The large ribosomal subunit protein uL30m poses a mixed chemical problem: the site in question sets hydrophobic side chains from a helix and neighbouring strands right beside charged ones. A binder has to cover the greasy surface without leaving a buried charge unpartnered.

The target sequence is: MSFFRITLHRSAIGLPTRTRSVLQALGLRRRCQTVFHPVSPQFAGMIFKVKELVRVEEVEHALTKTEMQDERRPEPGFYLEKAVPR

The starting design, a 93-residue helical minibinder, is: GEEDEEELSEEEVQQALTYAQIIYVLAKEDGEPSAAEVKEFKRLFRKVRKNKKKARRFARKARKLMSSEEFENMSIGEKFKKIMEIFREVLNQ

Backbone model:
Amino acid sequence: MSFFRITLHRSAIGLPTRTRSVLQALGLRRRCQTVFHPVSPQFAGMIFKVKELVRVEEVEHALTKTEMQDERRPEPGFYLEKAVPR
Amino acid sequence: GEEDEEELSEEEVQQALTYAQIIYVLAKEDGEPSAAEVKEFKRLFRKVRKNKKKARRFARKARKLMSSEEFENMSIGEKFKKIMEIFREVLNQ
């Protein structure tokens, strides 16, 4: 099962009410906010209508929104090739 | 700063590729593509995604298509066929 990772990248100020309503239905309230929705025709159509305002990525996990806090994004010095600090 | 229309950012390229997948999903849900077309899409999508030059070429062509009024008025099946044409064109197939 795949998910859409959707980030509102551009302001919706001055756009038609229909467009802003689509963003609200996606749960996108503020710039740089990210939401996750399952890959489905409904969400795909909604994303398509606002494609110029959002960035979309496909991710494999339904829990990808929680992994942002767990991913620690990088592992810059965690795994050394030589020693395991323990 | 990085809004080069002719030189798409990596994010814009990834977005175009994901968008092609959105079209595929919608078309598949409607039963529009044949089983052969479904297999072809998956194969071509993977090939283009792995090659940065081809992914950028795809994204440029796809973005131009997707911004047109003609594309907005197309049925989902027509949209899928246009996307497939771009994949084949970029891969010279």

All structures and outcomes here are computed rather than measured, with each edit judged from the predicted interface.

## Variant 1: V25L

Binder Val25 sits in helix 1 and has no assignable contacts, because the starting design cannot be placed on the target with confidence. V25L is predicted to be advantageous and is carried forward. The binder now adopts a defined pose with Leu25 against target Ala44, probably because leucine reaches a surface that valine cannot.

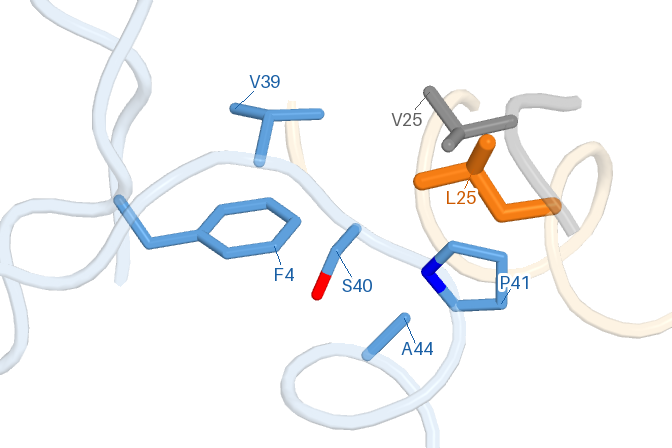
V25L is shown near target Val39, Pro41 and Ala44, with the old side chain gray, the new one orange and target residues blue. These views use one predicted model apiece and draw its polar contacts as dashes; only those that persist from model to model count as bonds in the text.

## Variant 2: L25P+L26F+F45Y

Binder Leu25 rests on target Ala44, and Leu26 on target Ala44, Gly45 and Phe48, while Phe45 in binder helix 2 has no steady partner. The combination is predicted to be severely damaging, and no reliable pose remains. Proline, lacking a backbone NH, may disrupt helix 1, though the edits cannot be separated.

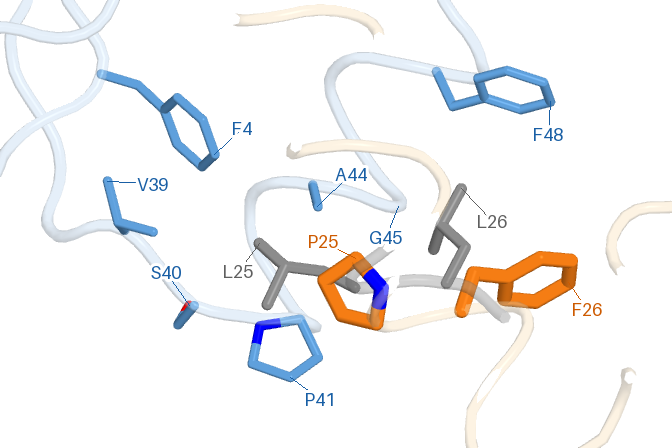
L25P and L26F are overlaid on the earlier pose near target Ala44, Gly45 and Phe48.

## Variant 3: Y19D+I22M+R49P

Binder Tyr19 lies on target Phe48 and Lys51, and Ile22 on target Phe4, Ala44, Ile47 and Phe48. Arg49 in binder helix 2 forms a salt bridge with target Glu58. Replacing all three is predicted to be very damaging, leaving the binder's placement uncertain. A charge on hydrophobic surface, altered packing and the lost salt bridge could each contribute.

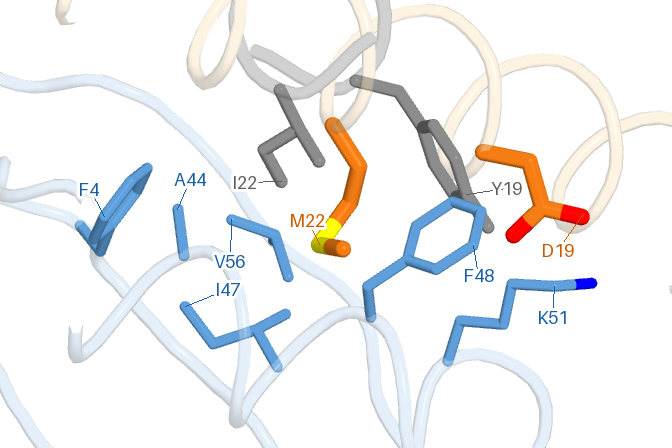
Y19D and I22M appear with target Phe4, Ile47, Phe48 and Lys51.

## Variant 4: Q15M+Q21N+E29M

Along binder helix 1, Gln15 lies against target Arg55, Gln21 grazes target Val39 and Glu58, and Glu29 meets target Pro41. These edits are predicted to be damaging. With no dependable pose, there are no contacts to say which is responsible.

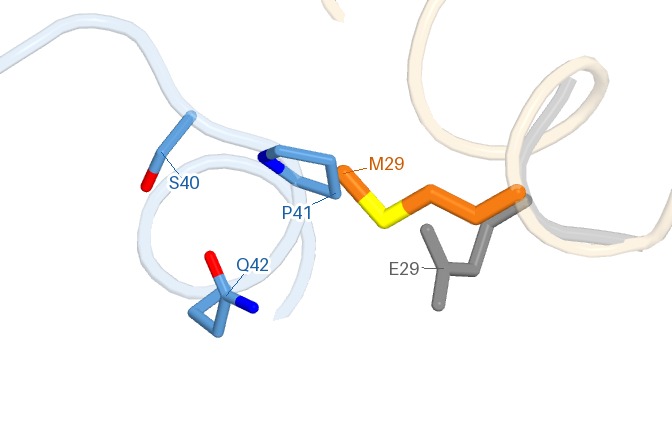
E29M is overlaid on the earlier pose beside target Ser40, Pro41 and Gln42.

## Variant 5: Q15M

This edit changes only binder Gln15, the neighbour of target Arg55. By itself it is predicted to be damaging, and the pose becomes uncertain. The contacts offer no clear explanation.

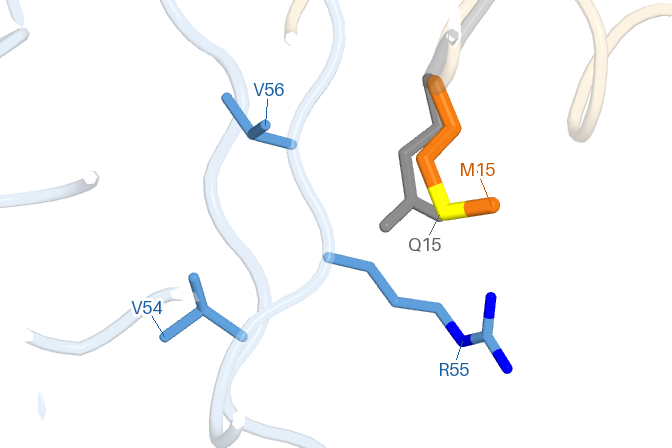
Q15M is overlaid on the earlier pose beside target Val54, Arg55 and Val56.

## Variant 6: T18S+I22V+L26R

Binder Thr18 contacts target Phe4, Val56 and Glu57 and hydrogen bonds to the backbone of target Glu58. Binder Ile22 and Leu26 cover the patch around target Ala44 and Phe48. The set is predicted to be strongly damaging, with no settled pose. Trimming two side chains and adding a charge probably spoils the hydrophobic face of helix 1.

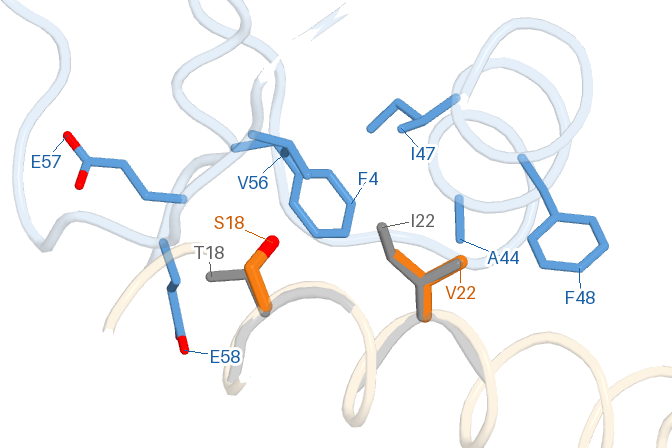
T18S and I22V are overlaid on the earlier pose near target Phe4, Ala44, Val56 and Glu58.

## Variant 7: L26Q

Binder Leu26 covers target Ala44, Gly45 and Phe48. Glutamine here is predicted to be highly damaging, and the binder no longer docks convincingly. Those target residues offer no side-chain hydrogen bonds, so an amide would likely shed water with little in return.

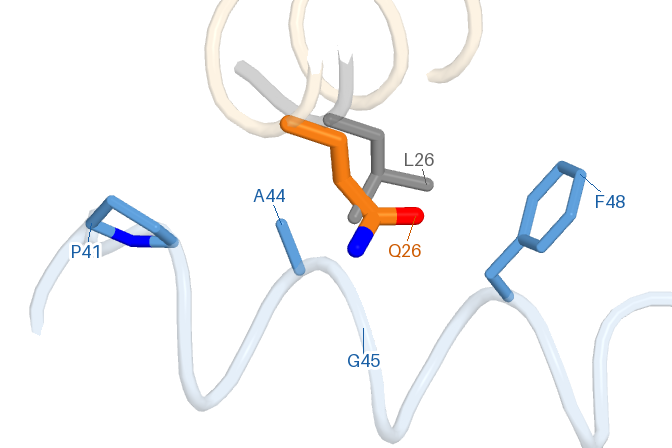
L26Q is shown with target Pro41, Ala44, Gly45 and Phe48.

## Variant 8: K52P

Lys52, in binder helix 3, makes no consistent contact with the target. Proline is predicted to be tolerated, with essentially no change, and is not kept. Pro52 also stays off the target, which probably explains the indifference. Elsewhere, binder Glu11 gains a salt bridge to target Arg55, without evident benefit.

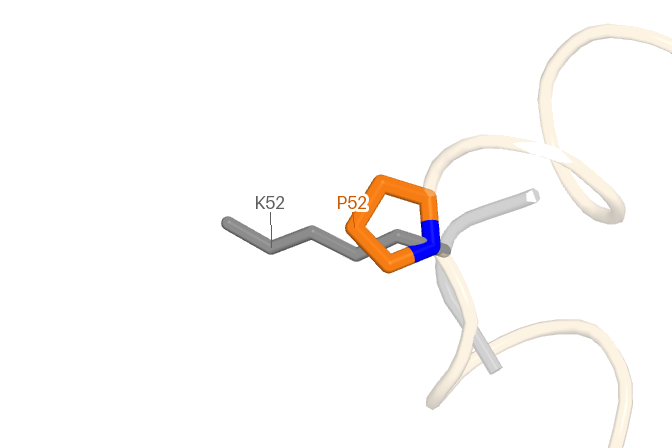
K52P is shown with no target residue near enough to draw.

## Variant 9: Q15M+Q21N+F45R

The best design so far still carries only V25L. Its Gln15 touches target Arg55, its Gln21 skims target Val39 and Glu58, and its Phe45 has no stable partner. Together the edits are predicted to be advantageous, and all three are kept.

Binder Met15 stays on target Arg55, while Asn21 hydrogen bonds to target Glu58 and Arg45 forms a salt bridge with that same residue. Since Q15M was unfavourable alone, satisfying this glutamate is the likelier source of the gain, although neither Q21N nor F45R is tested separately.

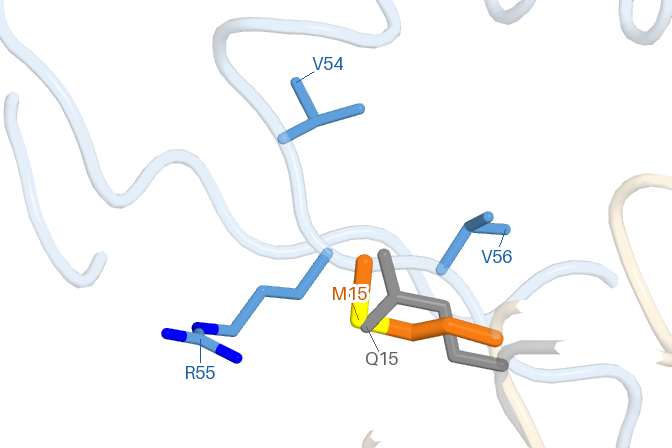
Q15M appears beside target Val54, Arg55 and Val56.

## Variant 10: E7G+L26A+E29M

Binder Glu7 is a loop residue without a regular contact, Leu26 covers target Ala44, Gly45 and Phe48, and Glu29 meets target Pro41. This variant is predicted to be very damaging and has no trustworthy pose. Alanine would leave much of the leucine's patch uncovered, a plausible cause given L26Q, but the other edits may share the blame.

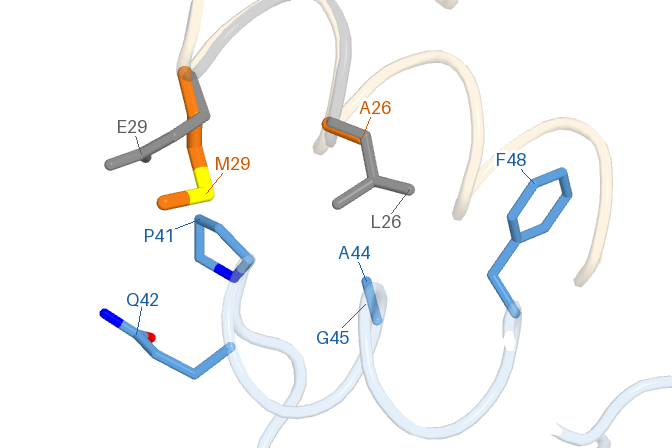
L26A and E29M are overlaid on the earlier pose near target Pro41, Ala44 and Phe48.

## Variant 11: I22V

Binder Ile22 sits among target Phe4, Ala44, Ile47 and Phe48. Shortening it by a single carbon is predicted to be severely damaging. Val22 keeps these contacts except Ile47, and binder Tyr19 loses target Val56. Isoleucine's shape may help seat the whole helix, so that a small deletion affects its neighbours too.

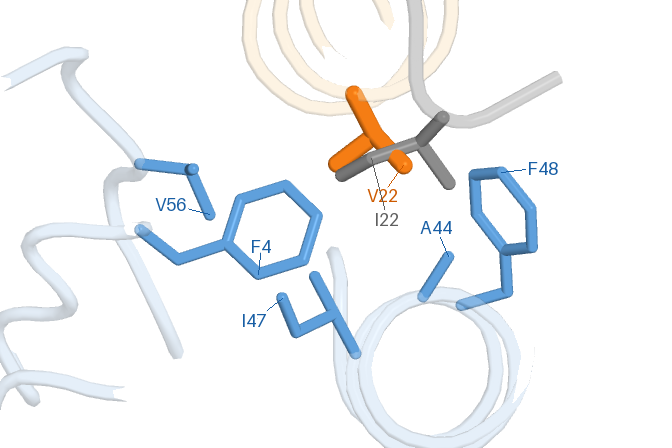
I22V is shown among target Phe4, Ala44, Ile47, Phe48 and Val56.

## Variant 12: I22V+K28V+E29M

The same edit at binder Ile22 now comes with changes to Lys28, which has no persistent target contact, and Glu29, which lies on target Pro41. The trio is predicted to be strongly damaging, and the pose is unresolved. I22V could account for the drop, so little can be concluded about its companions.

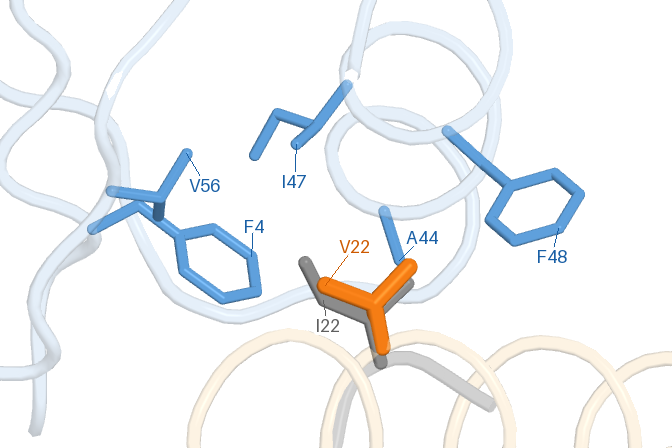
I22V appears with target Phe4, Ala44, Ile47 and Phe48.

## Variant 13: E11V

In the best design so far, Glu11 in helix 1 forms a salt bridge with target Arg55. Valine is predicted to be highly damaging, and the binder loses its defined placement. The charge pair may anchor this end of the helix, and valine's poor helix propensity could add to the cost.

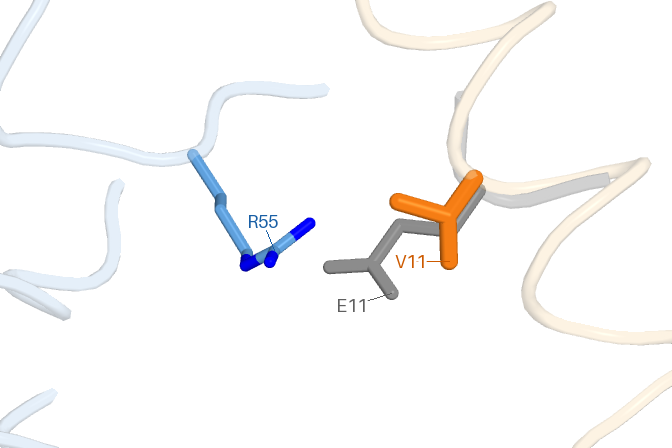
E11V is overlaid on the earlier pose next to target Arg55.

## Variant 14: M15V+Y19W+L25M

Binder Met15 touches target Arg55, and Leu25 touches target Ala44. Binder Tyr19 lies against target Ile47, Lys51 and Val56, with a hydrogen bond to the Lys51 backbone. This combination is predicted to be advantageous and becomes the best design so far.

Val15 keeps target Arg55, Trp19 covers target Ile47, Phe48, Lys51 and Val56, and Met25 spreads over target Val39, Ser40, Pro41 and Ala44. Meanwhile binder Ile22 loses target Ile47 and Phe48, and binder Ile23 also loses Phe48. The larger indole may take over that surface and repay the lost hydrogen bond, but the gain belongs to the set.

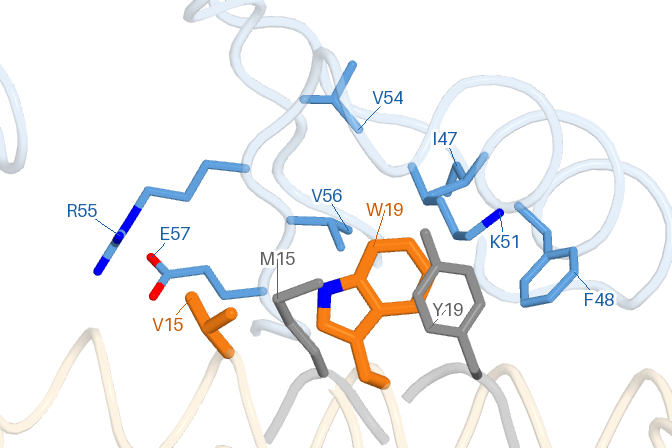
Y19W and M15V are shown with target Ile47, Phe48, Lys51, Arg55 and Val56.

## Variant 15: E11V+I22V+F87M

Binder Glu11 now only brushes target Arg55 and Glu57, Ile22 contacts target Phe4 and Ala44, and Phe87 in binder helix 5 has no steady partner. Changing them is predicted to be very damaging. Val11 remains marginal and Met87 uninvolved, yet Val22 adds target Ile47 and Phe48, and binder Trp19 adds target Val54. These contacts do not explain the result, though it agrees with E11V and I22V tried singly.

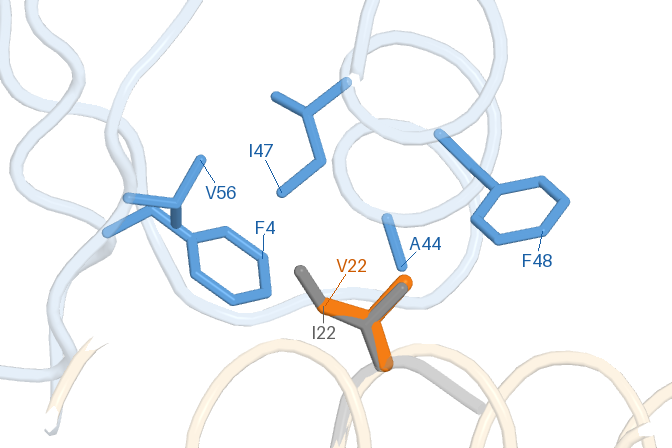
I22V is drawn near target Phe4, Ala44, Ile47 and Phe48.

## Variant 16: W19M

Binder Trp19 spans target Ile47, Phe48, Lys51 and Val56. Swapping in methionine is predicted to be damaging. Met19 retains only Phe48 and Lys51, while binder Ile22 regains target Ile47 and Phe48. A broad, rigid ring probably bridges the target's helix and strand better than a flexible chain does.

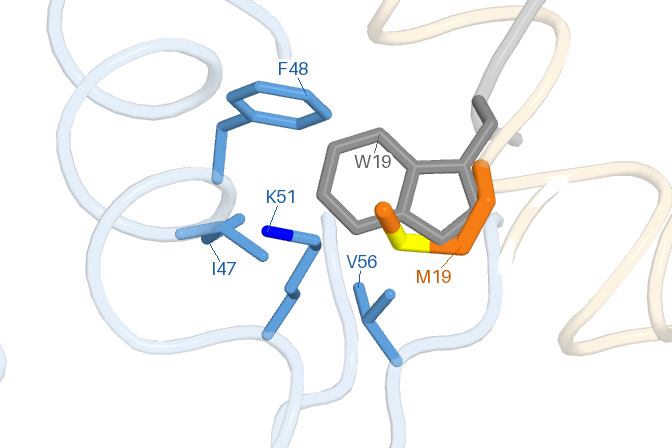
W19M appears with target Ile47, Phe48, Lys51 and Val56.

## Variant 17: M25L

Binder Met25 lies across target Val39, Ser40, Pro41 and Ala44. Returning to leucine is predicted to be advantageous, and the edit is kept. Leu25 touches only Ala44, so breadth of contact is no explanation, but leucine may lose less conformational freedom on docking. The result also suggests that the gain in variant 14 came from its other edits.

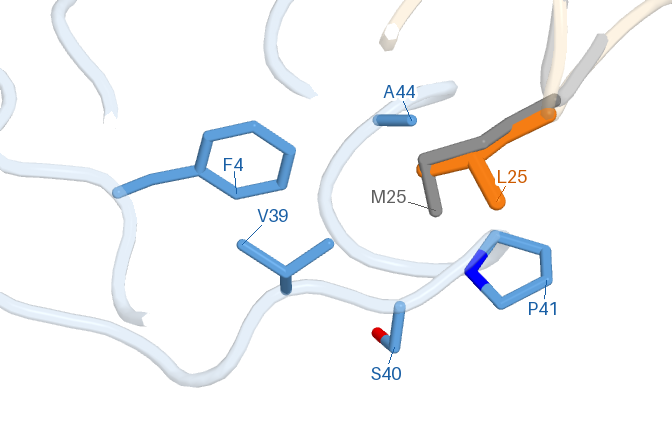
M25L is shown near target Val39, Ser40, Pro41 and Ala44.

## What this target wants

Variant 17 is the overall best, with a confident predicted interface far better than that of the start. It carries Q15V+Y19W+Q21N+V25L+F45R, and its sequence is: GEEDEEELSEEEVQVALTWANIIYLLAKEDGEPSAAEVKEFKRLRRKVRKNKKKARRFARKARKLMSSEEFENMSIGEKFKKIMEIFREVLNQ

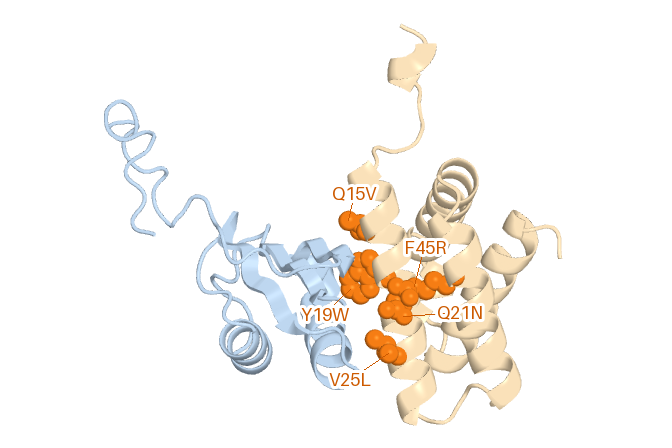
The final complex is shown with the target pale blue, the binder pale orange and side chains that differ from the start as orange spheres.

The predictions favor a closely fitted hydrophobic face on binder helix 1. That means a large aromatic at position 19 over target Ile47, Phe48, Lys51 and Val56, isoleucine at 22 on target Phe4 and Ala44, and leucines at 25 and 26 on target Ala44, the latter also reaching Phe48.

Around that face, they favor partners for the target's charges. Target Arg55 pairs with binder Glu11 and rests against binder Val15. Target Glu58 takes a hydrogen bond from binder Asn21, a salt bridge from Arg45 and a hydrogen bond to its backbone from Thr18, although none of these three is tested alone. Binder Lys79 also lies on target Phe48, and binder Glu72 sits near target Glu52, a possible repulsion that remains untested.

The predictions disfavor shortening binder Ile22, making Leu26 polar, and replacing Glu11 with valine or Trp19 with methionine. Prolines in the contacting helices also look risky, though they appear only alongside other edits. Side-chain shape and chemistry seem a better guide here than how many target residues a position touches.